# Mutating a minibinder against an anti-sigma factor antagonist

The target was an anti-sigma factor antagonist from a Pseudomonadota bacterium.

Target sequence: MRWLKLPRRGVRRMNVTSRTEDGVVIVSVEGRVHRERARQFMLEAKLAIGDQWGGRVLLDCQNMTYISTAGLREVLLIAKKISRHQGRFAICTLAEGIDRAFEVIGFDQIIDIHKSSEAALASIS

Starting binder sequence: MSEEKALKFLKLFEEQLKKVNSKPTKTEEDKDLIDFLPAAVEFVADINPSKEVQKLAKEILKLV

Predicted starting complex, target first:
């Protein structure tokens, strides 16, 4: 017997979904990637990517409102795995405050980050 | 990533790691940063084969 626990009403749930568009796996993250949810984010992102680590992957952050340093570490590890499998990875549509935080720590210099999904898709084609 | 950019990032990561390591009491965010910065150093080293990048990355990782 397996125990499945669901978030209670009133606890904001981070949501990770995916679709494939023109051969690109688009992983969409919604909500807040707090430290306590960083491992969940990693597991859900891996499930969304499936076996496409050597393919083209886009992380769509249009609806992401916050990400912790622990969450950023998980994004970095995803990018690293894709790179080691000869895949292509980009992030798009970061909220202004998050974009600024990425620049302060230099994250934008080691990961491809674009202001639009169209630019990101072009960068990984 | 160019060698020049890679070395610049490694120096930034090193400075941040030294800063957080020097704190006598560490918050949970400090501990997360201690985990993040070495991973970032390793990633830069993985994508840039330069001997200077590899050398600096190895030296930084000794701080962990």
């Amino acid at each position: 017997m397996r125990w499945l626990k669901l978030p209670r009403r009133g606890v904001r749930r981070m949501n990770v979904t995916s679709r494939t568009e023109d051969g690109v796996v688009i992983v969409s993250v919604e909500g807040r990637v707090h430290r306590e949810r960083a491992r969940q984010f990693m597991l859900e992102a891996k499930l969304a990517i499936g076996d496409q680590w050597g393919g083209r992957v886009l992380l769509d952050c249009q609806n992401m409102t916050y990400i912790s340093t622990a969450g950023l570490r998980e994004v970095l590890l995803i990018a690293k795995k894709i790179s080691r499998h000869q895949g292509r990875f980009a992030i798009c549509t970061l909220a202004e405050g998050i974009d600024r935080a990425f620049e302060v720590i230099g994250f934008d210099q080691i990961i491809d980050i674009h202001k639009s999904s169209e630019a990101a898709l072009a960068s990984i084609s | 990533m160019s060698e020049e950019k890679a070395l610049k990032f490694l120096k930034l990561f090193e400075e941040q790691l030294k800063k957080v390591n020097s704190k006598p009491t560490k918050t949970e965010e400090d501990k997360d940063l201690i985990d993040f910065l070495p991973a970032a150093v390793e990633f830069v080293a993985d994508i840039n084969p330069s001997k200077e990048v590899q050398k600096l990355a190895k030296e930084i990782l000794k701080l962990v």

All structures and effects on binding described here came from computational prediction, and none was measured in a lab.

1. F43M, in the binder's second helix, was expected to hurt binding. Phe43 had rested against the target's Leu76, Ala79, Lys80, Ile110 and Ile111, a largely hydrophobic patch. With methionine, the binder could not be placed reliably on the target, perhaps because a thin, flexible chain was a poor substitute for a broad ring. The starting design remained the current lead.

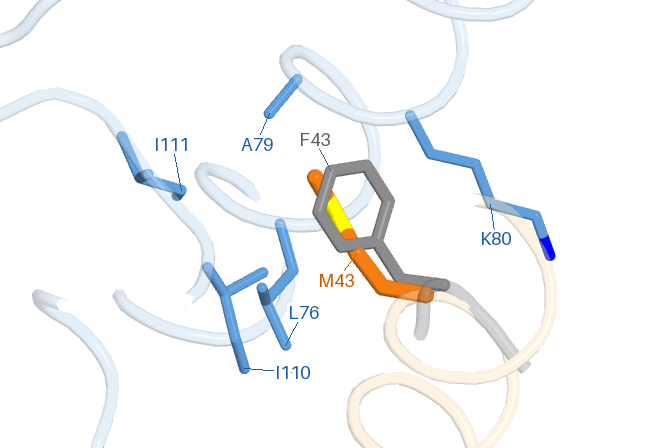
F43M near the target's Leu76, Ala79, Lys80, Ile110 and Ile111, with the old side chain in gray, the new one in orange and target residues in blue. In every panel, a dashed line is a polar contact in that particular model; the description keeps to bonds found in a majority of the models.

2. N48Q, in a binder loop, was predicted to help, and this mutant became the current lead. Glutamine kept asparagine's amide and extended it by one carbon. Neither residue made a consistent contact with the target, so the contacts did not explain the gain.

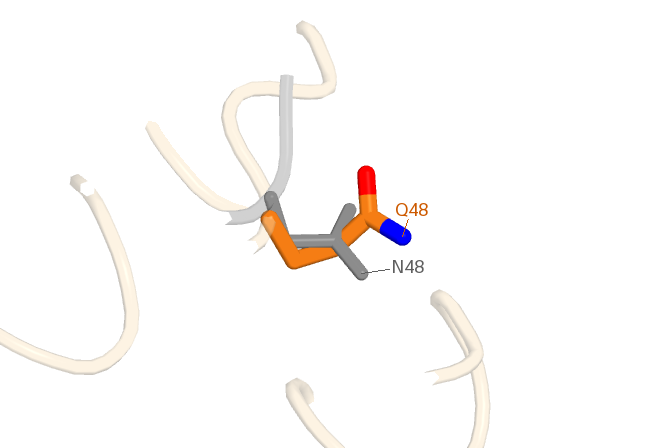
N48Q, with no target residue near enough to show.

3. L33F, in the second helix, was expected to hurt badly. Leu33 had only grazed the target's Thr69, yet phenylalanine left the binder without a dependable docking position. The larger, stiffer side chain may have been hard to accommodate, and the mutation was dropped.

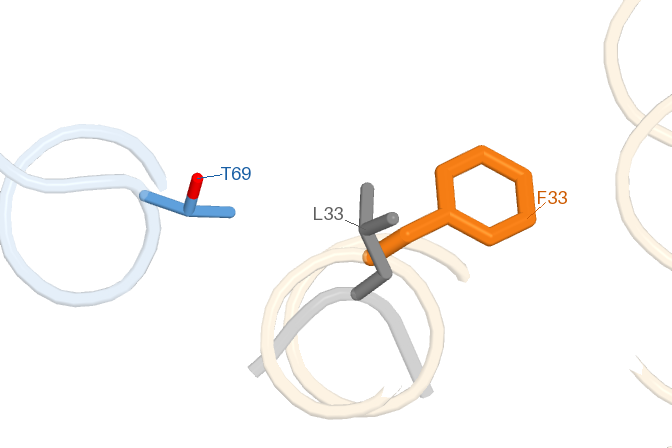
L33F beside the target's Thr69.

4. With A40L, also in the second helix, binding was expected to suffer. Ala40 had just brushed the target's Leu76, whereas leucine pressed against both Leu76 and Phe107. The binder's Phe13 and Val44 also picked up target Ile110, and its Glu28 met target Arg35. These added contacts did not account for the loss, a reminder that touching more of a target need not mean fitting it better. Alanine stayed.

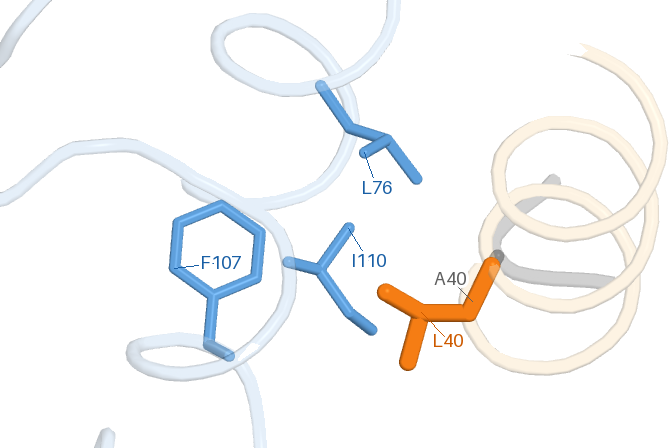
A40L with the target's Leu76, Phe107 and Ile110.

5. F43L was predicted to hurt and was not kept. Leucine still reached the target's Ala79, Lys80 and Ile110, but lost phenylalanine's contacts with Leu76 and Ile111. Hydrophobicity alone was apparently not enough here, as the side chain also had to span the patch.

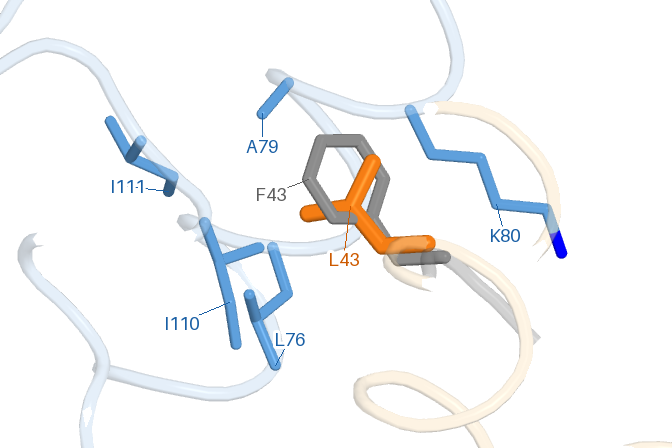
F43L facing the target's Leu76, Ala79, Lys80, Ile110 and Ile111.

6. F43Y was expected to help, and it joined N48Q in the current lead. Tyrosine preserved the ring's contacts with the target's Leu76, Ala79, Lys80, Ile110 and Ile111, while the binder's neighboring Val44 settled against Ile110. The added hydroxyl had no identified hydrogen bond partner, so the benefit may have come from a subtle adjustment in packing.

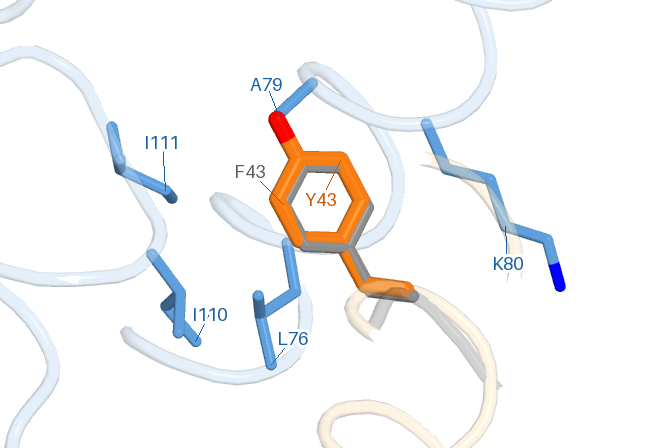
F43Y among the target's Leu76, Ala79, Lys80, Ile110 and Ile111.

7. L33F, this time on the lead carrying Tyr43, was expected to hurt a great deal. Leucine's faint contact with target Thr69 gave way to a phenylalanine with no lasting partner on the target. Elsewhere, binder Phe9 gained target Ile110 and binder Ala39 gained target Leu76, but binder Lys5 lost its hydrogen bond to target Gln109. Such scattered changes suggested that the ring had shifted how the whole binder sat. Leucine was retained.

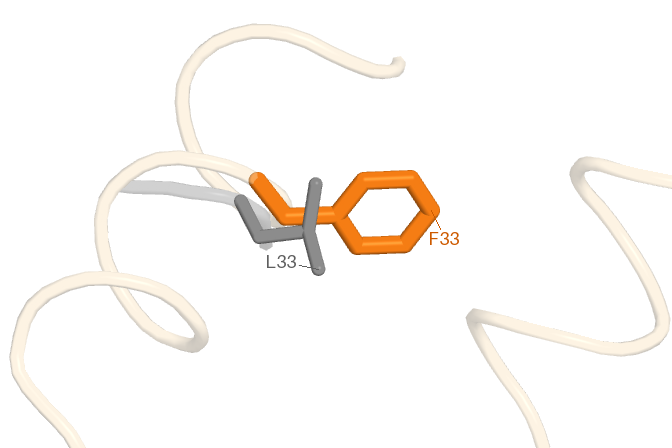
L33F, with the previous binder superimposed on the new pose and no target residue close enough to draw.

8. K5H, in the first helix, was predicted to hurt. Lys5 had formed a hydrogen bond with the target's Gln109, while histidine made no stable contact, probably because it lacked lysine's reach and flexibility. The binder's Val44 also came away from target Ile110. The current lead was unchanged.

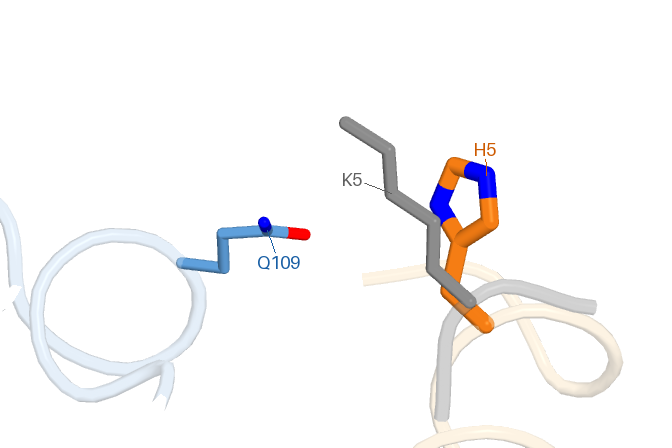
K5H beside the target's Gln109.

9. Y43G was expected to hurt severely and was discarded. It removed the ring that had covered the target's Leu76, Ala79, Lys80, Ile110 and Ile111, and no trustworthy bound arrangement emerged. Glycine also tends to destabilize helices, which may have compounded the loss of packing.

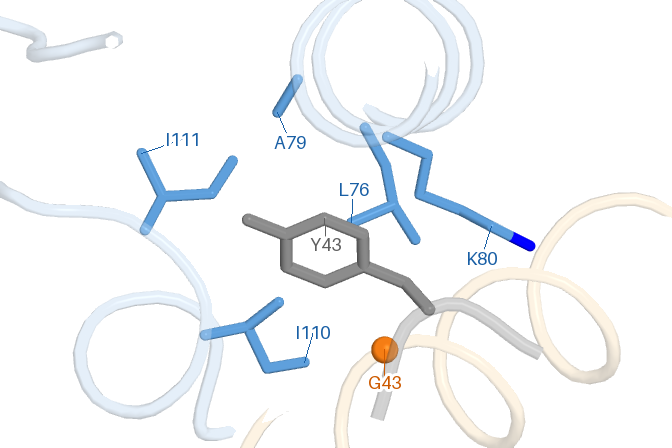
Y43G opposite the target's Leu76, Ala79, Lys80, Ile110 and Ile111.

10. F9V, in the first helix, was expected to help greatly. Phe9 had lain against the target's Gly106 and Gln109, while valine sat against Gln109 and Ile110. Further along the helix, binder Phe13 gained target Gly106, and binder Gln16 formed a hydrogen bond to the backbone of target Ile105. Binder Lys5 traded its hydrogen bond with Gln109 for packing against it. A plausible reading was that the smaller side chain let more of the helix lie close to the target. The current lead now carried F9V+F43Y+N48Q.

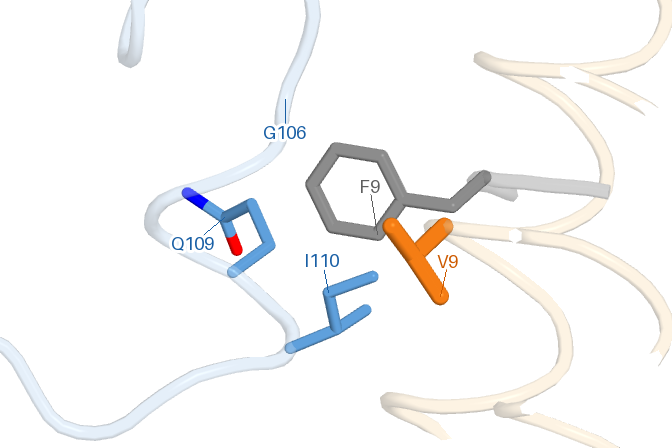
F9V with the target's Gly106, Gln109 and Ile110.

11. L33D was predicted to hurt sharply. In the current lead, Leu33 rested on the target's Ile105. Aspartate gave up that contact and only skimmed target Thr69, and binder Val9 lost target Ile110. A short, charged side chain was probably a poor partner for the nonpolar isoleucine, and leucine stayed.

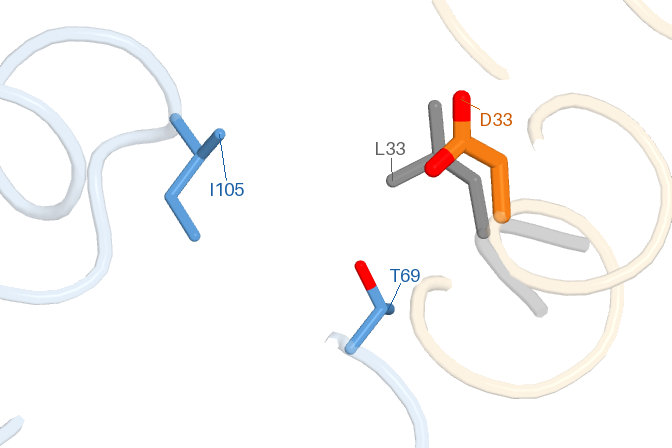
L33D near the target's Thr69 and Ile105.

12. T25V was expected to make little difference. This loop position had no persistent contact with the target before or after, which fit the indifference to swapping a hydroxyl for a methyl group. The mutation was not carried forward.

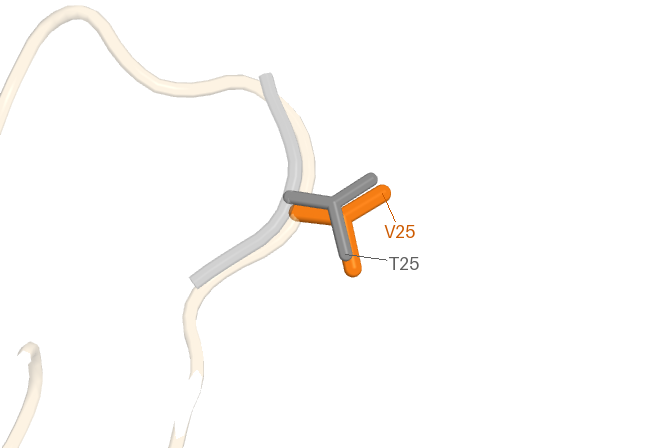
T25V, with no target residue within drawing range.

13. E28K, in the second helix, was expected neither to help nor to hurt appreciably. Glu28 had been at the fringe of the target's Arg35. Lysine lay against that arginine and made a backbone-mediated hydrogen bond with it, while binder Asp32 lost its own packing there. The gains and losses may have canceled, and the current lead kept glutamate.

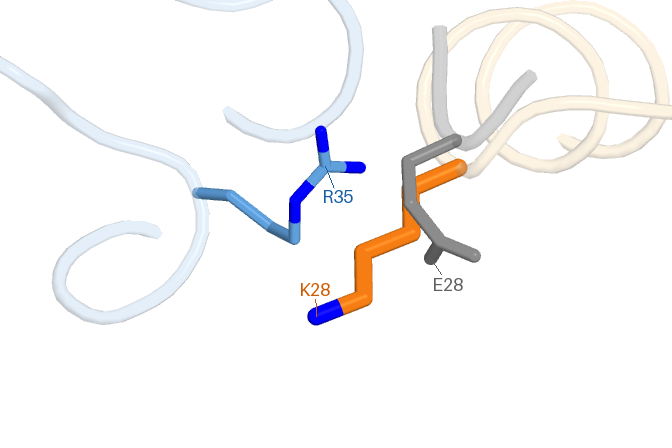
E28K beside the target's Arg35.

14. D32M was predicted to hurt. Asp32 had formed a salt bridge with the target's Arg35 and nestled against both Arg35 and Thr69, whereas methionine scarcely reached Thr69. In the second helix, binder Asp35 gained a hydrogen bond to target Thr69 and a salt bridge with target Arg73, which binder Ala39 also touched. The first helix, however, lost the contacts of Lys5, Val9 and Gln16 with the target's Gln109, Ile110 and Ile105 backbone, respectively. The acid seemed to help hold the binder's orientation, and it was retained.

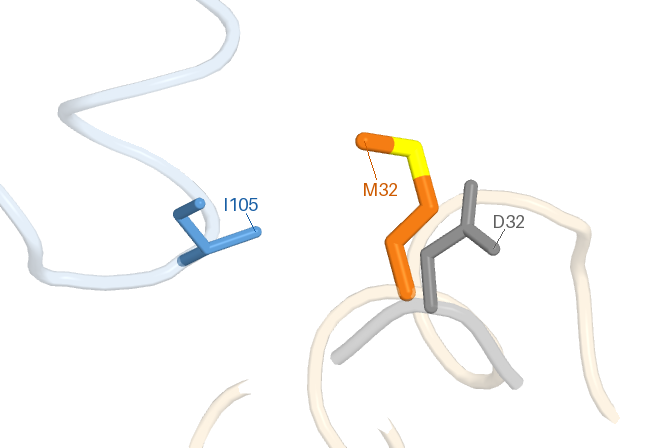
D32M, with the previous binder superimposed on the new pose and the target's Ile105 shown.

15. E29D left expected binding about the same. Glu29 had made a hydrogen bond to the target's Thr69, and the shorter aspartate formed a salt bridge with target Arg35 instead. One polar interaction apparently stood in for the other, and the current lead did not change.

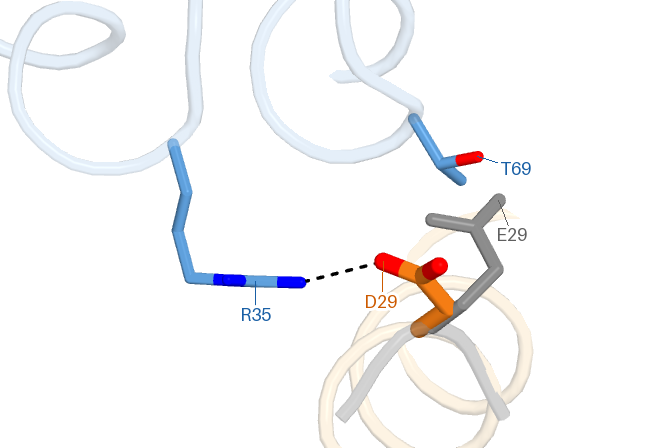
E29D with the target's Arg35 and Thr69.

16. F13H, in the first helix, was expected to hurt. Phe13 had covered the target's Gly106 and Ile110, while histidine made a hydrogen bond to the backbone of target Ile105. Binder Gln16 moved its own hydrogen bond from that backbone to the backbone of target Val104, and binder Val9 lost Ile110. The new polar bond probably did not repay the lost hydrophobic packing, so phenylalanine stayed.

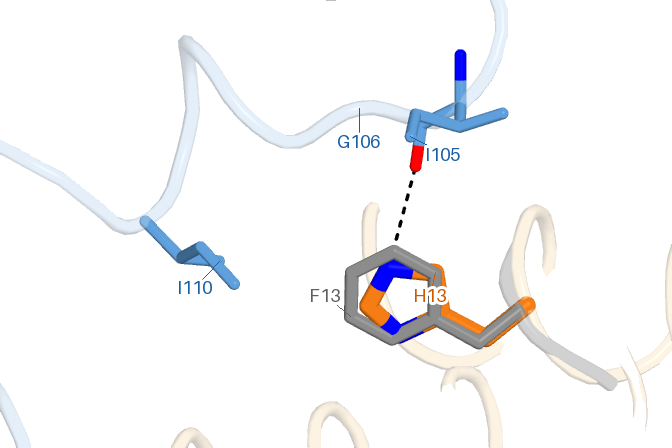
F13H near the target's Ile105, Gly106 and Ile110.

The best design overall was mutant 10, carrying F9V+F43Y+N48Q. It was predicted to bind far better than the starting design, and its interface was modelled with confidence.

Final binder sequence: MSEEKALKVLKLFEEQLKKVNSKPTKTEEDKDLIDFLPAAVEYVADIQPSKEVQKLAKEILKLV

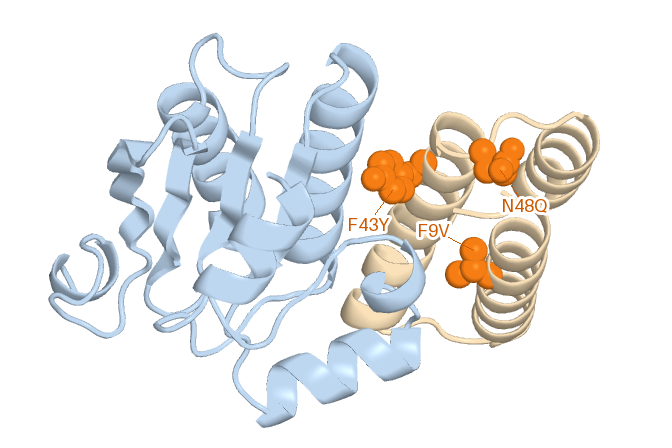
The whole final complex, with the target in pale blue, the binder in pale orange and the side chains changed by F9V+F43Y+N48Q as orange spheres.

The predictions favored an aromatic ring at binder position 43, spanning the target's Leu76, Ala79, Lys80, Ile110 and Ile111. Tyrosine did best, and methionine, leucine and glycine all fell short. Binder Phe36 covered an adjoining target surface that included Leu72, Leu76, Ile105 and Phe107, while binder Glu42 and Asp46 paired with target Lys80 and Arg84. Those three positions were never mutated, so their importance was inferred from contacts alone.

Along the binder's first helix, the preferred residues were a long lysine at 5, a compact valine at 9 and a nonpolar phenylalanine at 13. Together they faced the target's Gly106, Gln109 and Ile110, with binder Gln16 bonding to the backbone of target Ile105. In the second helix, the predictions favored an acid at 32 opposite target Arg35, leucine at 33 and a small alanine at 40. Binder positions 25, 28 and 29 tolerated the mutations tried, and glutamine was preferred at 48 for no evident reason. The changes to avoid, on these predictions, were removing the ring at 43, putting a ring or a negative charge at 33, adding bulk at 40, losing the acid at 32, and placing histidine at 5 or 13.